# Reading a nanobody interface on DsrE, one mutation at a time

The target is the sulfur reduction protein DsrE from the Terrabacteria group, or possibly one domain of it. Proteins of the DsrE family are associated with sulfur metabolism. The binder is a nanobody, a single antibody domain that meets its target mostly through variable loops called CDRs.

Target sequence: MKTLTMFLTTTPYAYENTHTAIQLARAALDKGYAVNLFASADGVHNFSRDQNPKGLPHASKEFAELMARGLRVELCGTCLNFRGIGADDFLPGAEPSSMKRLFGLMKLSDVFITLGS

Starting nanobody sequence: QVQLQESGGGLVQPGGSLRLSCAASGDFSSIKIVGWYRQAPGHQRELVAVKLNARYPLYTESVKGRFTISRDNARKMVYLQMNSLKPEDTAVYYCNANKSLIIYIGNGGYSYWGQGTQVTVSS

The two are predicted to dock like this:
Amino acid sequence: MKTLTMFLTTTPYAYENTHTAIQLARAALDKGYAVNLFASADGVHNFSRDQNPKGLPHASKEFAELMARGLRVELCGTCLNFRGIGADDFLPGAEPSSMKRLFGLMKLSDVFITLGS
Amino acid sequence: QVQLQESGGGLVQPGGSLRLSCAASGDFSSIKIVGWYRQAPGHQRELVAVKLNARYPLYTESVKGRFTISRDNARKMVYLQMNSLKPEDTAVYYCNANKSLIIYIGNGGYSYWGQGTQVTVSS
Repeated sequence: MKTLTMFLTTTPYAYENTHTAIQLARAALDKGYAVNLFASADGVHNFSRDQNPKGLPHASKEFAELMARGLRVELCGTCLNFRGIGADDFLPGAEPSSMKRLFGLMKLSDVFITLGS
Repeated sequence: QVQLQESGGGLVQPGGSLRLSCAASGDFSSIKIVGWYRQAPGHQRELVAVKLNARYPLYTESVKGRFTISRDNARKMVYLQMNSLKPEDTAVYYCNANKSLIIYIGNGGYSYWGQGTQVTVSS
């Protein structure tokens, strides 16, 4: 089984990277990959609860559906703290994580993709 | 394309410091990801440090807190500052650069490589 890890650092609704991450994750899950996403910096906002995007695809709903299909989501703990985002403010199943863990994911993956500015 | 040349290796006593430099020629502005790998005799090449499109560098556990990767786009340079060196850091160190946001991880996983510089830490 192949493993894909994505490193996402941009906020939803302002950049194409969220849509790209969603489409890559869906395609990789369809092909039987193990799929990880590590969100850092403003990328942690992709996983905030209670988003209300008028006229745009709902990022957190799309990610929740992918997580139900096996997408593993890790959020940079320091980045969450800097932004005042607590455990009750992001999607269930997404886990606080660290840059040490990101390096581990990169080493364990067959493919590593960065999505940032 | 891009050519990479390392320098700054040498012999140093345990606890010493070295600064590795990697000079790039060619289209360095197209490089998305830079990193340093090392290879000891009889071992596979291992990732030591990488500077991703994110603002923060990443390090293998054994060098965290001792090594610092940096990149200077104006000078077309990548550096590895190595402090508190230990005998287990002895290896050939390779500068690596990748034009793609997609990295195939493993032995030789990045697109452009230098020829390597020897670092020897011996008491």

Residues are numbered sequentially along each chain as shown, not by an antibody scheme. The structures and the binding effects alike come from computation; nothing here was measured.

The site on the target combines a helix, Met99 to Leu108, with strand residues Phe7 and Val111 to Leu115 and nearby loops. Much of it is greasy: Met99, Leu102, Phe103, Met106 and Phe112 all offer nonpolar surface. Polar and charged groups, including Lys100, Ser109, Asp110 and Thr114, sit around and between them.

In the starting model, the nanobody's CDR2 lies largely over the helix, while its CDR3 runs along the strand from Asp110 to Thr114. The starting design is the first baseline. Each trial changes the current baseline, and only a mutation that ranks better is carried forward.

## Trial 1: Tyr59 to Phe

Does Tyr59, in CDR2, need its hydroxyl group? Phenylalanine keeps the aromatic ring and loses only that polar tip.

Result: the mutation ranks about the same in the predictions, so the baseline stays as it is. Tyr59 only grazes the target's Phe103, and Phe59 does the same. The hydroxyl probably matters little because the residue has so slight a role at the interface.

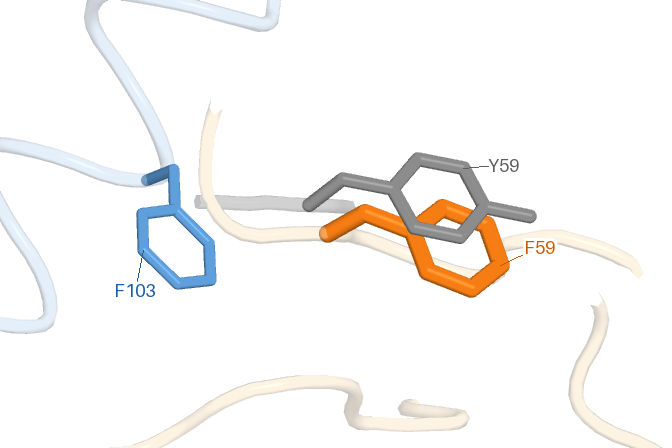
Tyr59 to Phe beside the target's Phe103, with the old side chain in gray, the new one in orange and the target in blue. In every panel, a dashed line is a polar contact in that particular model; the discussion ignores those that don't recur across predictions.

## Trial 2: Leu58 to Val

Can a smaller nonpolar side chain do the work of Leu58 in CDR2? Valine is still greasy, but it is shorter and branches closer to the backbone.

Result: this ranks worse, with lower predicted affinity, and the baseline is unchanged. Leu58 rests against the target's Met99, Leu102 and Phe103, whereas the model finds no dependable placement for Val58. Valine's different size and shape probably fit this part of the helix less well.

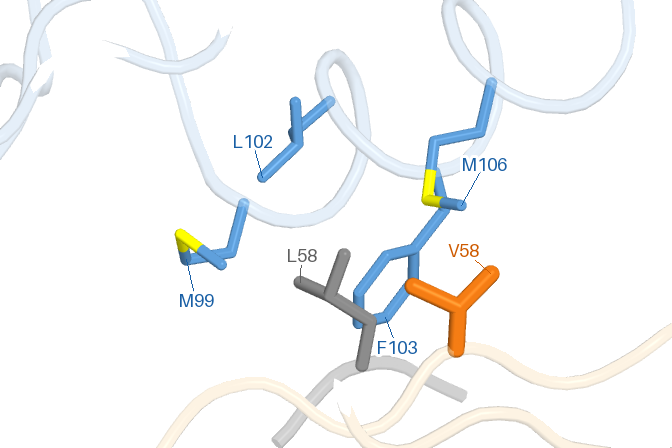
Leu58 to Val near the target's Met99, Leu102, Phe103 and Met106.

## Trial 3: Val50 to Thr and Leu52 to Gly

How much nonpolar bulk does the middle of CDR2 need? Threonine brings a hydroxyl group to position 50, and glycine removes the side chain at position 52 altogether.

Result: the pair is computed to be unfavorable, and neither mutation is kept. In the baseline, Val50 touches the target's Met106, while Leu52 reaches Phe7, Met106, Phe112 and Thr114. With both changed, the binding arrangement is no longer predicted reliably. Losing nonpolar surface is a reasonable explanation, but the trial cannot divide the blame between the two positions.

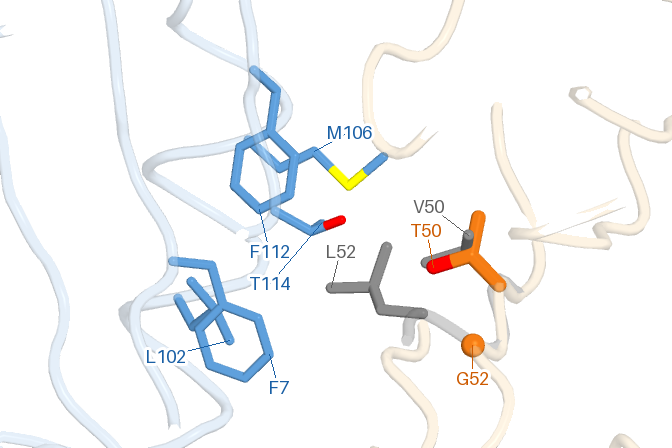
Val50 to Thr and Leu52 to Gly, laid onto the earlier design's pose, near the target's Phe7, Leu102, Met106, Phe112 and Thr114.

## Trial 4: Leu101 to Asn

What if a greasy CDR3 residue becomes polar? Asparagine is somewhat smaller than leucine, and its side chain can form hydrogen bonds.

Result: the mutation ranks better, and Asn101 joins the baseline. Leu101 forms a backbone-to-backbone hydrogen bond with the target's Thr114. Asn101 keeps that bond, adds a second from its side chain to the backbone of Thr114, and lies against the same residue. The extra polar contact probably accounts for the higher predicted affinity.

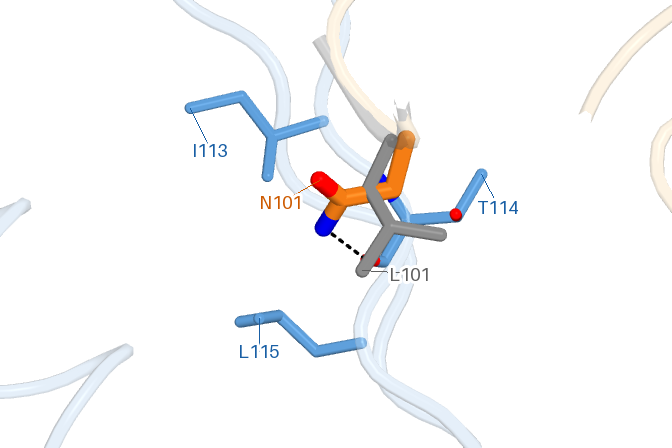
Leu101 to Asn near the target's Ile113, Thr114 and Leu115.

## Trial 5: Asn101 to Gln

Would a longer version of the same chemistry do more? Glutamine carries the same amide group as asparagine on a side chain one carbon longer.

Result: predicted affinity is essentially level, so Asn101 stays in the baseline. Gln101 keeps both hydrogen bonds to Thr114 and its contact with that residue. Elsewhere, the binder's Tyr56 gains a hydrogen bond with the target's Ser40, yet the ranking does not rise. The shared amide seems to matter more here than the exact length.

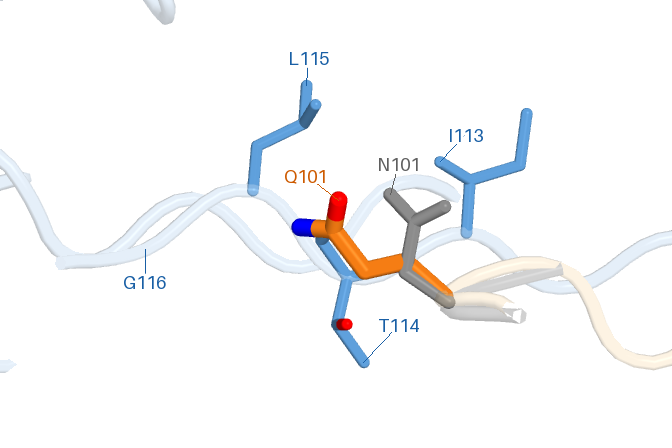
Asn101 to Gln near the target's Ile113, Thr114, Leu115 and Gly116.

## Trial 6: Leu52 to Phe

Is there room for an aromatic ring at position 52 in CDR2? Phenylalanine is nonpolar like leucine, but larger and flat.

Result: it ranks far worse in the predictions, and Leu52 is retained. In the current baseline, Leu52 sits against the target's Phe7, Phe112 and Thr114. Phe52 leaves the model without a trustworthy pose. Since the greasy character is preserved, the ring's size or shape is the likelier problem.

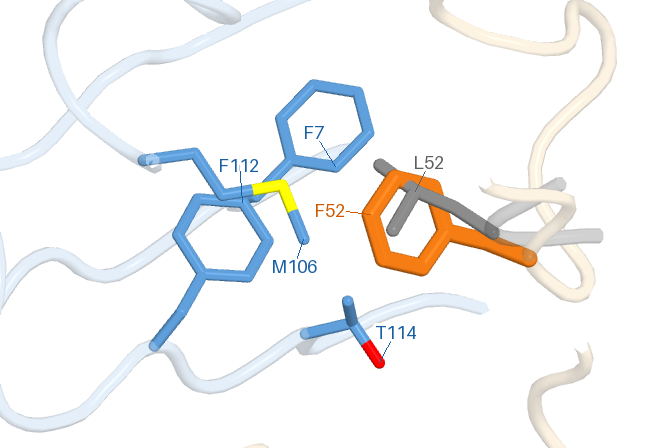
Leu52 to Phe near the target's Phe7, Met106, Phe112 and Thr114.

## Trial 7: Tyr104 to Phe

Does the hydroxyl of Tyr104, in CDR3, contribute anything? As at position 59, this mutation removes the polar tip and spares the ring.

Result: there is no meaningful change in the computed ranking, and the baseline keeps Tyr104. Both the old and the new side chain lean on the target's Val111. Because that nonpolar contact survives, the hydroxyl appears dispensable.

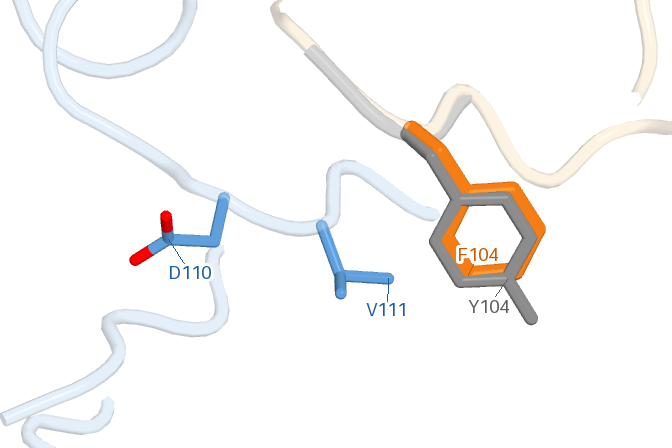
Tyr104 to Phe near the target's Asp110 and Val111.

## Trial 8: Leu52 to Phe and Tyr56 to Asn

Could a second change in CDR2 alter how Phe52 fares? Here Tyr56 becomes asparagine, which is smaller and has no aromatic ring.

Result: the combination is computed to be strongly unfavorable, and the baseline stands. Leu52 contacts the target's Phe7, Phe112 and Thr114, while Tyr56 covers Phe7, Thr9 and Met99. Neither replacement is placed convincingly in the model. Phe52 already ranks far worse alone, so Asn56 clearly does not rescue it, but whether Asn56 does harm of its own remains unknown.

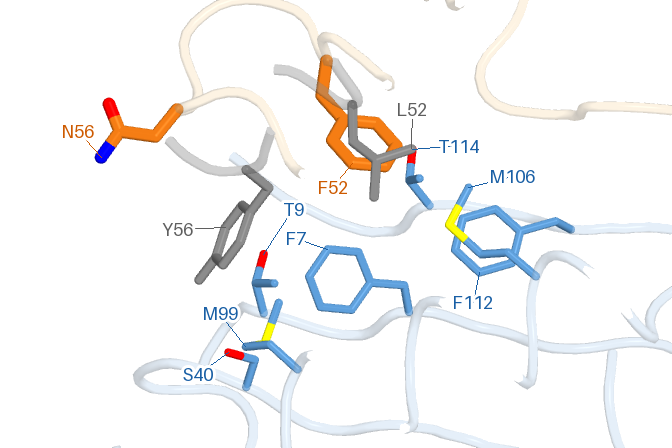
Leu52 to Phe and Tyr56 to Asn near the target's Phe7, Thr9, Ser40, Met99, Met106, Phe112 and Thr114.

## Trial 9: Leu58 to Ile

If valine differs from Leu58 in both size and shape, what does isoleucine do? It has the same number of carbons as leucine, but its branch lies closer to the backbone.

Result: predicted affinity is far lower, so Leu58 remains. The leucine's contacts with the target's Met99, Leu102 and Phe103 give way to an uncertain pose. Bulk and greasiness are nearly unchanged, which suggests that side-chain shape matters here too.

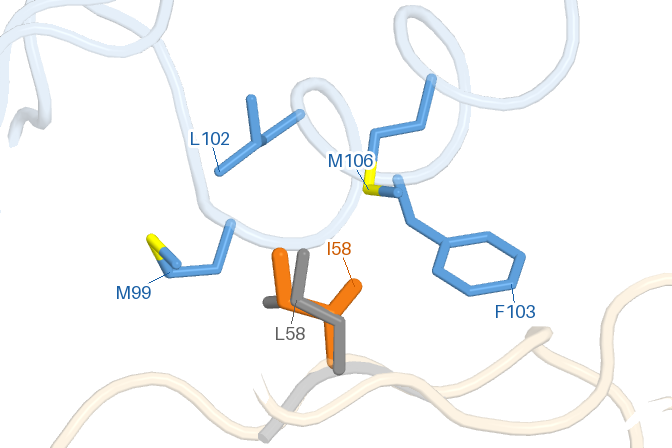
Leu58 to Ile near the target's Met99, Leu102, Phe103 and Met106.

## Trial 10: Tyr104 to Phe and Ile105 to Leu

Can two neighboring CDR3 residues change together without upsetting the interface? One mutation removes a hydroxyl, and the other swaps one greasy side chain for another of equal size.

Result: the pair ranks about level with the baseline, and neither change is adopted. Phe104 still meets the target's Val111. Leu105 keeps its backbone hydrogen bond with Asp110 and its contact with Met106, and also touches Ser109. Meanwhile the binder's Leu52 loses its contact with Thr114. The broad similarity of both side chains to the originals fits the flat result.

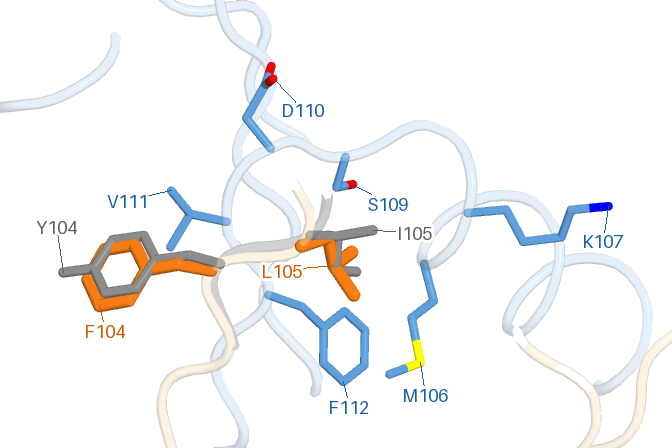
Tyr104 to Phe and Ile105 to Leu near the target's Met106, Lys107, Ser109, Asp110, Val111 and Phe112.

## Trial 11: Leu52 to Tyr

Does an aromatic ring suit position 52 better when it carries a polar group? Tyrosine is phenylalanine plus a hydroxyl.

Result: this mutation ranks far worse, and Leu52 holds its place in the baseline. The leucine's contacts with the target's Phe7, Phe112 and Thr114 are replaced by a placement the model cannot support. Tyrosine is also much bulkier than leucine, so poor fit is again a plausible cause.

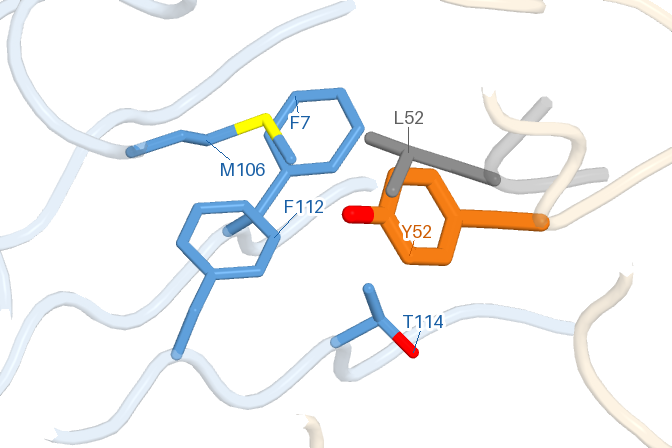
Leu52 to Tyr near the target's Phe7, Met106, Phe112 and Thr114.

## Trial 12: Ile102 to Thr

Will CDR3 tolerate a polar group at position 102? Threonine is smaller than isoleucine and swaps some of its nonpolar surface for a hydroxyl.

Result: the change is computed to be very unfavorable, and Ile102 stays. Ile102 presses against the target's Ile113, one greasy side chain against another. With Thr102, no credible pose emerges. Lost nonpolar surface is the simplest explanation.

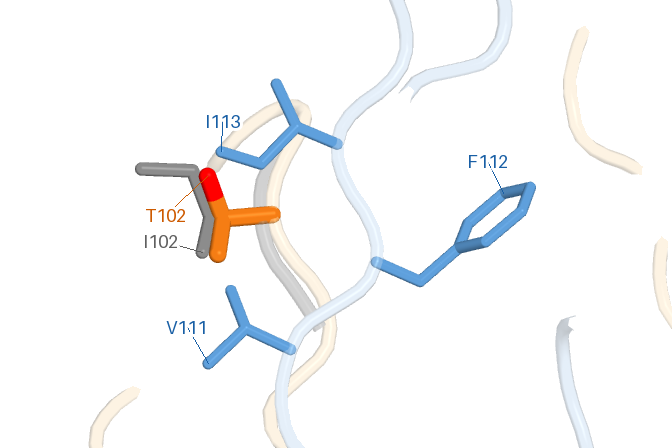
Ile102 to Thr near the target's Val111, Phe112 and Ile113.

## Trial 13: Leu58 to Lys

What does a positive charge do at position 58? Lysine is long and flexible, but its tip is charged where leucine is wholly nonpolar.

Result: it ranks far worse in the predictions, leaving the baseline untouched. Leu58 fits among the target's Met99, Leu102 and Phe103, and the model cannot settle Lys58 there. A charge is probably poorly matched to these greasy neighbors.

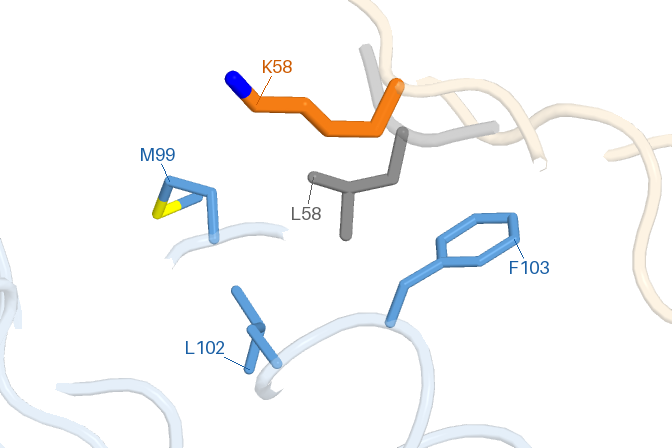
Leu58 to Lys near the target's Met99, Leu102 and Phe103.

## Trial 14: Ile105 to Lys

Is the same kind of charge any different at position 105, in CDR3? Once more, a nonpolar side chain becomes a long, positively charged one.

Result: predicted affinity is higher, and Lys105 enters the baseline alongside Asn101. Ile105 touches the target's Met106 and forms a backbone hydrogen bond with Asp110. Lys105 preserves that bond, gives up Met106 and lies against Asp110 instead. Attraction between positive lysine and negative aspartate is a likely reason for the gain.

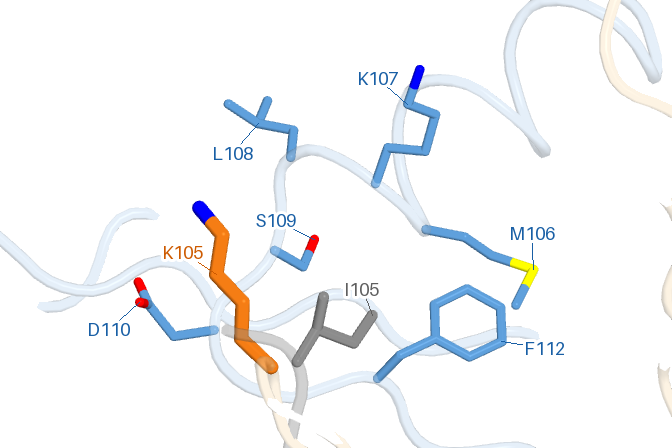
Ile105 to Lys near the target's Met106, Lys107, Leu108, Ser109, Asp110 and Phe112.

## Trial 15: Ile103 to Glu

Can position 103, also in CDR3, accept a charge? Glutamate replaces a greasy side chain with a negatively charged one.

Result: the design ranks far worse, and Ile103 is kept. Ile103 rests on the target's Phe112 and shares a backbone-to-backbone hydrogen bond with it. Glu103 yields no reliable pose. Placing a negative charge against a nonpolar aromatic residue is probably costly.

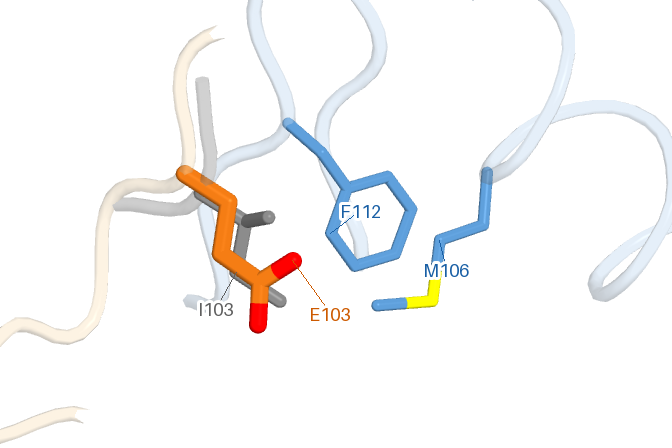
Ile103 to Glu near the target's Met106 and Phe112.

## Trial 16: Pro57 to Ala and Ser100 to Thr

Can residues away from the direct contacts still matter? Alanine removes proline's rigid ring in CDR2, and threonine adds a methyl group to the serine in CDR3.

Result: the pair is computed to be favorable, and both mutations are carried forward. Neither position makes lasting contact with the target before or after the change. Elsewhere, the binder's Arg55 side chain gains a hydrogen bond to the backbone of Ser117, and Lys105 now also touches Ser109, while Asn101 loses its side-chain packing against Thr114. An indirect effect is possible, but the contacts do not establish one, nor do they show which mutation matters.

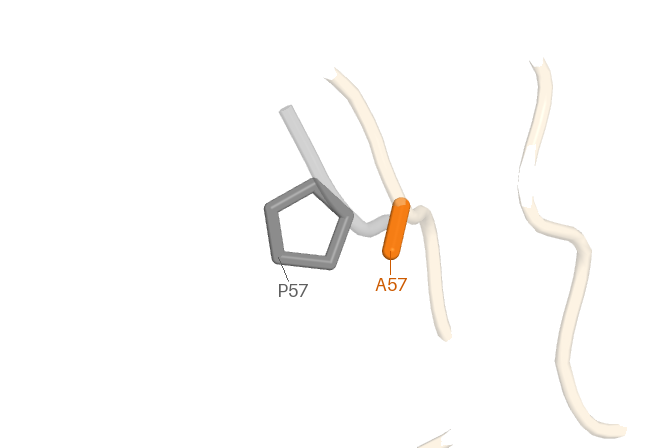
Pro57 to Ala, with no target residue close enough to be drawn.

## Trial 17: Tyr104 to Arg

Since Asp110 is nearby, would a positive charge help at position 104? Arginine gives up tyrosine's ring for a long, charged side chain.

Result: the ranking is about the same in the predictions, and Tyr104 stays in the baseline. Tyr104 lies on the target's Val111, while Arg104 makes only glancing contact with Asp110 and Val111. A little charge attraction may offset the weaker nonpolar contact, though the model shows no firm new interaction.

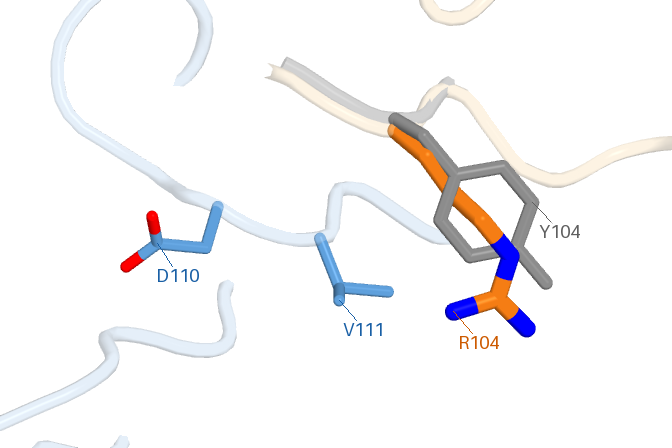
Tyr104 to Arg near the target's Asp110 and Val111.

## Trial 18: Gly109 to Ala

Does a flexible glycine in CDR3 need to remain glycine? Alanine adds a single methyl group and usually makes the backbone less flexible.

Result: no real difference is predicted, so Gly109 remains. Neither residue keeps a steady contact with the target. The added methyl group seems to be tolerated without helping.

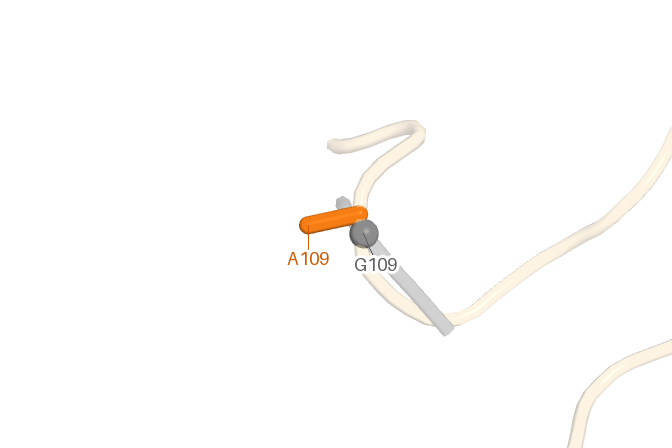
Gly109 to Ala, with no target residue close enough to be drawn.

## Trial 19: Leu58 to Asp and Asn101 to Gln

What happens when a negative charge at position 58 is paired with the longer amide at position 101? Aspartate is shorter than leucine and strongly polar.

Result: the pair ranks far worse, with much lower predicted affinity, and the baseline is unchanged. Leu58 now contacts the target's Leu102, Phe103 and Met106, but Asp58 touches only Phe103. Gln101 keeps both hydrogen bonds to Thr114 and lies against it, while the binder's Arg55 loses its bond to Ser117. Gln101 was neutral by itself in an earlier baseline, so Asp58 is the likelier source of the loss, although the pair does not prove it.

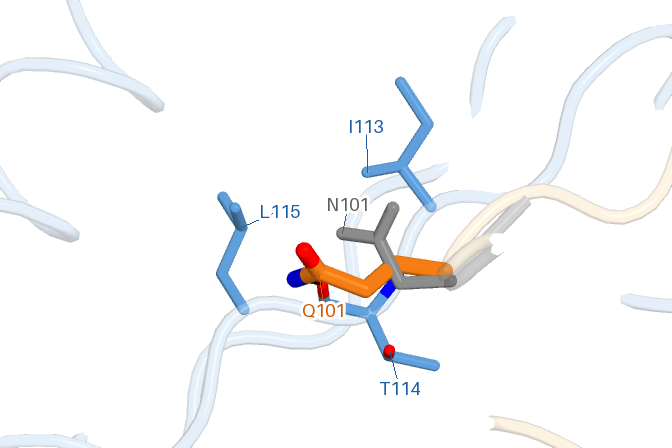
Asn101 to Gln near the target's Ile113, Thr114 and Leu115.

## The design that comes out on top

The overall best design is the baseline carrying Leu101 to Asn, Ile105 to Lys, Pro57 to Ala and Ser100 to Thr. It ranks far better than the starting nanobody, and its predicted interface is confident.

Final nanobody sequence: QVQLQESGGGLVQPGGSLRLSCAASGDFSSIKIVGWYRQAPGHQRELVAVKLNARYALYTESVKGRFTISRDNARKMVYLQMNSLKPEDTAVYYCNANKTNIIYKGNGGYSYWGQGTQVTVSS

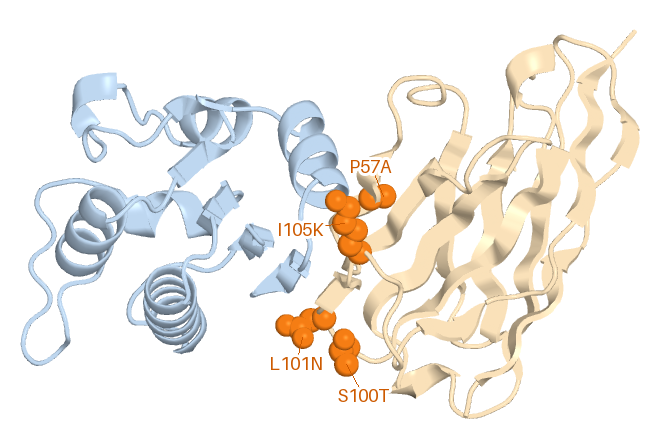
The whole final complex, with the target in pale blue, the binder in pale orange and the side chains that differ from the start shown as orange spheres.

## What this target wants from a binder

The predictions favor a binder that matches greasy with greasy and saves its polar groups for the edges and the exposed backbone. Against the helix, position 58 calls for leucine: valine, isoleucine and lysine all fare worse, and aspartate does so in a pair. Both shape and nonpolar character seem to count. Position 52 also favors leucine, since phenylalanine and tyrosine are each strongly unfavorable. Glycine there ranks worse too, but only alongside a change at position 50.

Along the target's strand, isoleucine suits positions 102 and 103, where it meets Ile113 and Phe112. Threonine at the first and glutamate at the second are best avoided. Position 101 favors a side-chain amide that can hydrogen-bond to the backbone of Thr114; asparagine improves on leucine, and glutamine does about as well.

Position 105 favors lysine beside Asp110, while leucine offers no clear gain over isoleucine. Charge therefore pays here but not at position 58, so the neighbors matter more than the residue type alone. Position 104 is forgiving: tyrosine, phenylalanine and arginine rank about the same.

Alanine at 57 and threonine at 100 are worth keeping together, though their separate effects and the reason for the gain remain open. The broader lesson is to protect the well-fitted nonpolar core, then look for polar gains where the target offers a partner.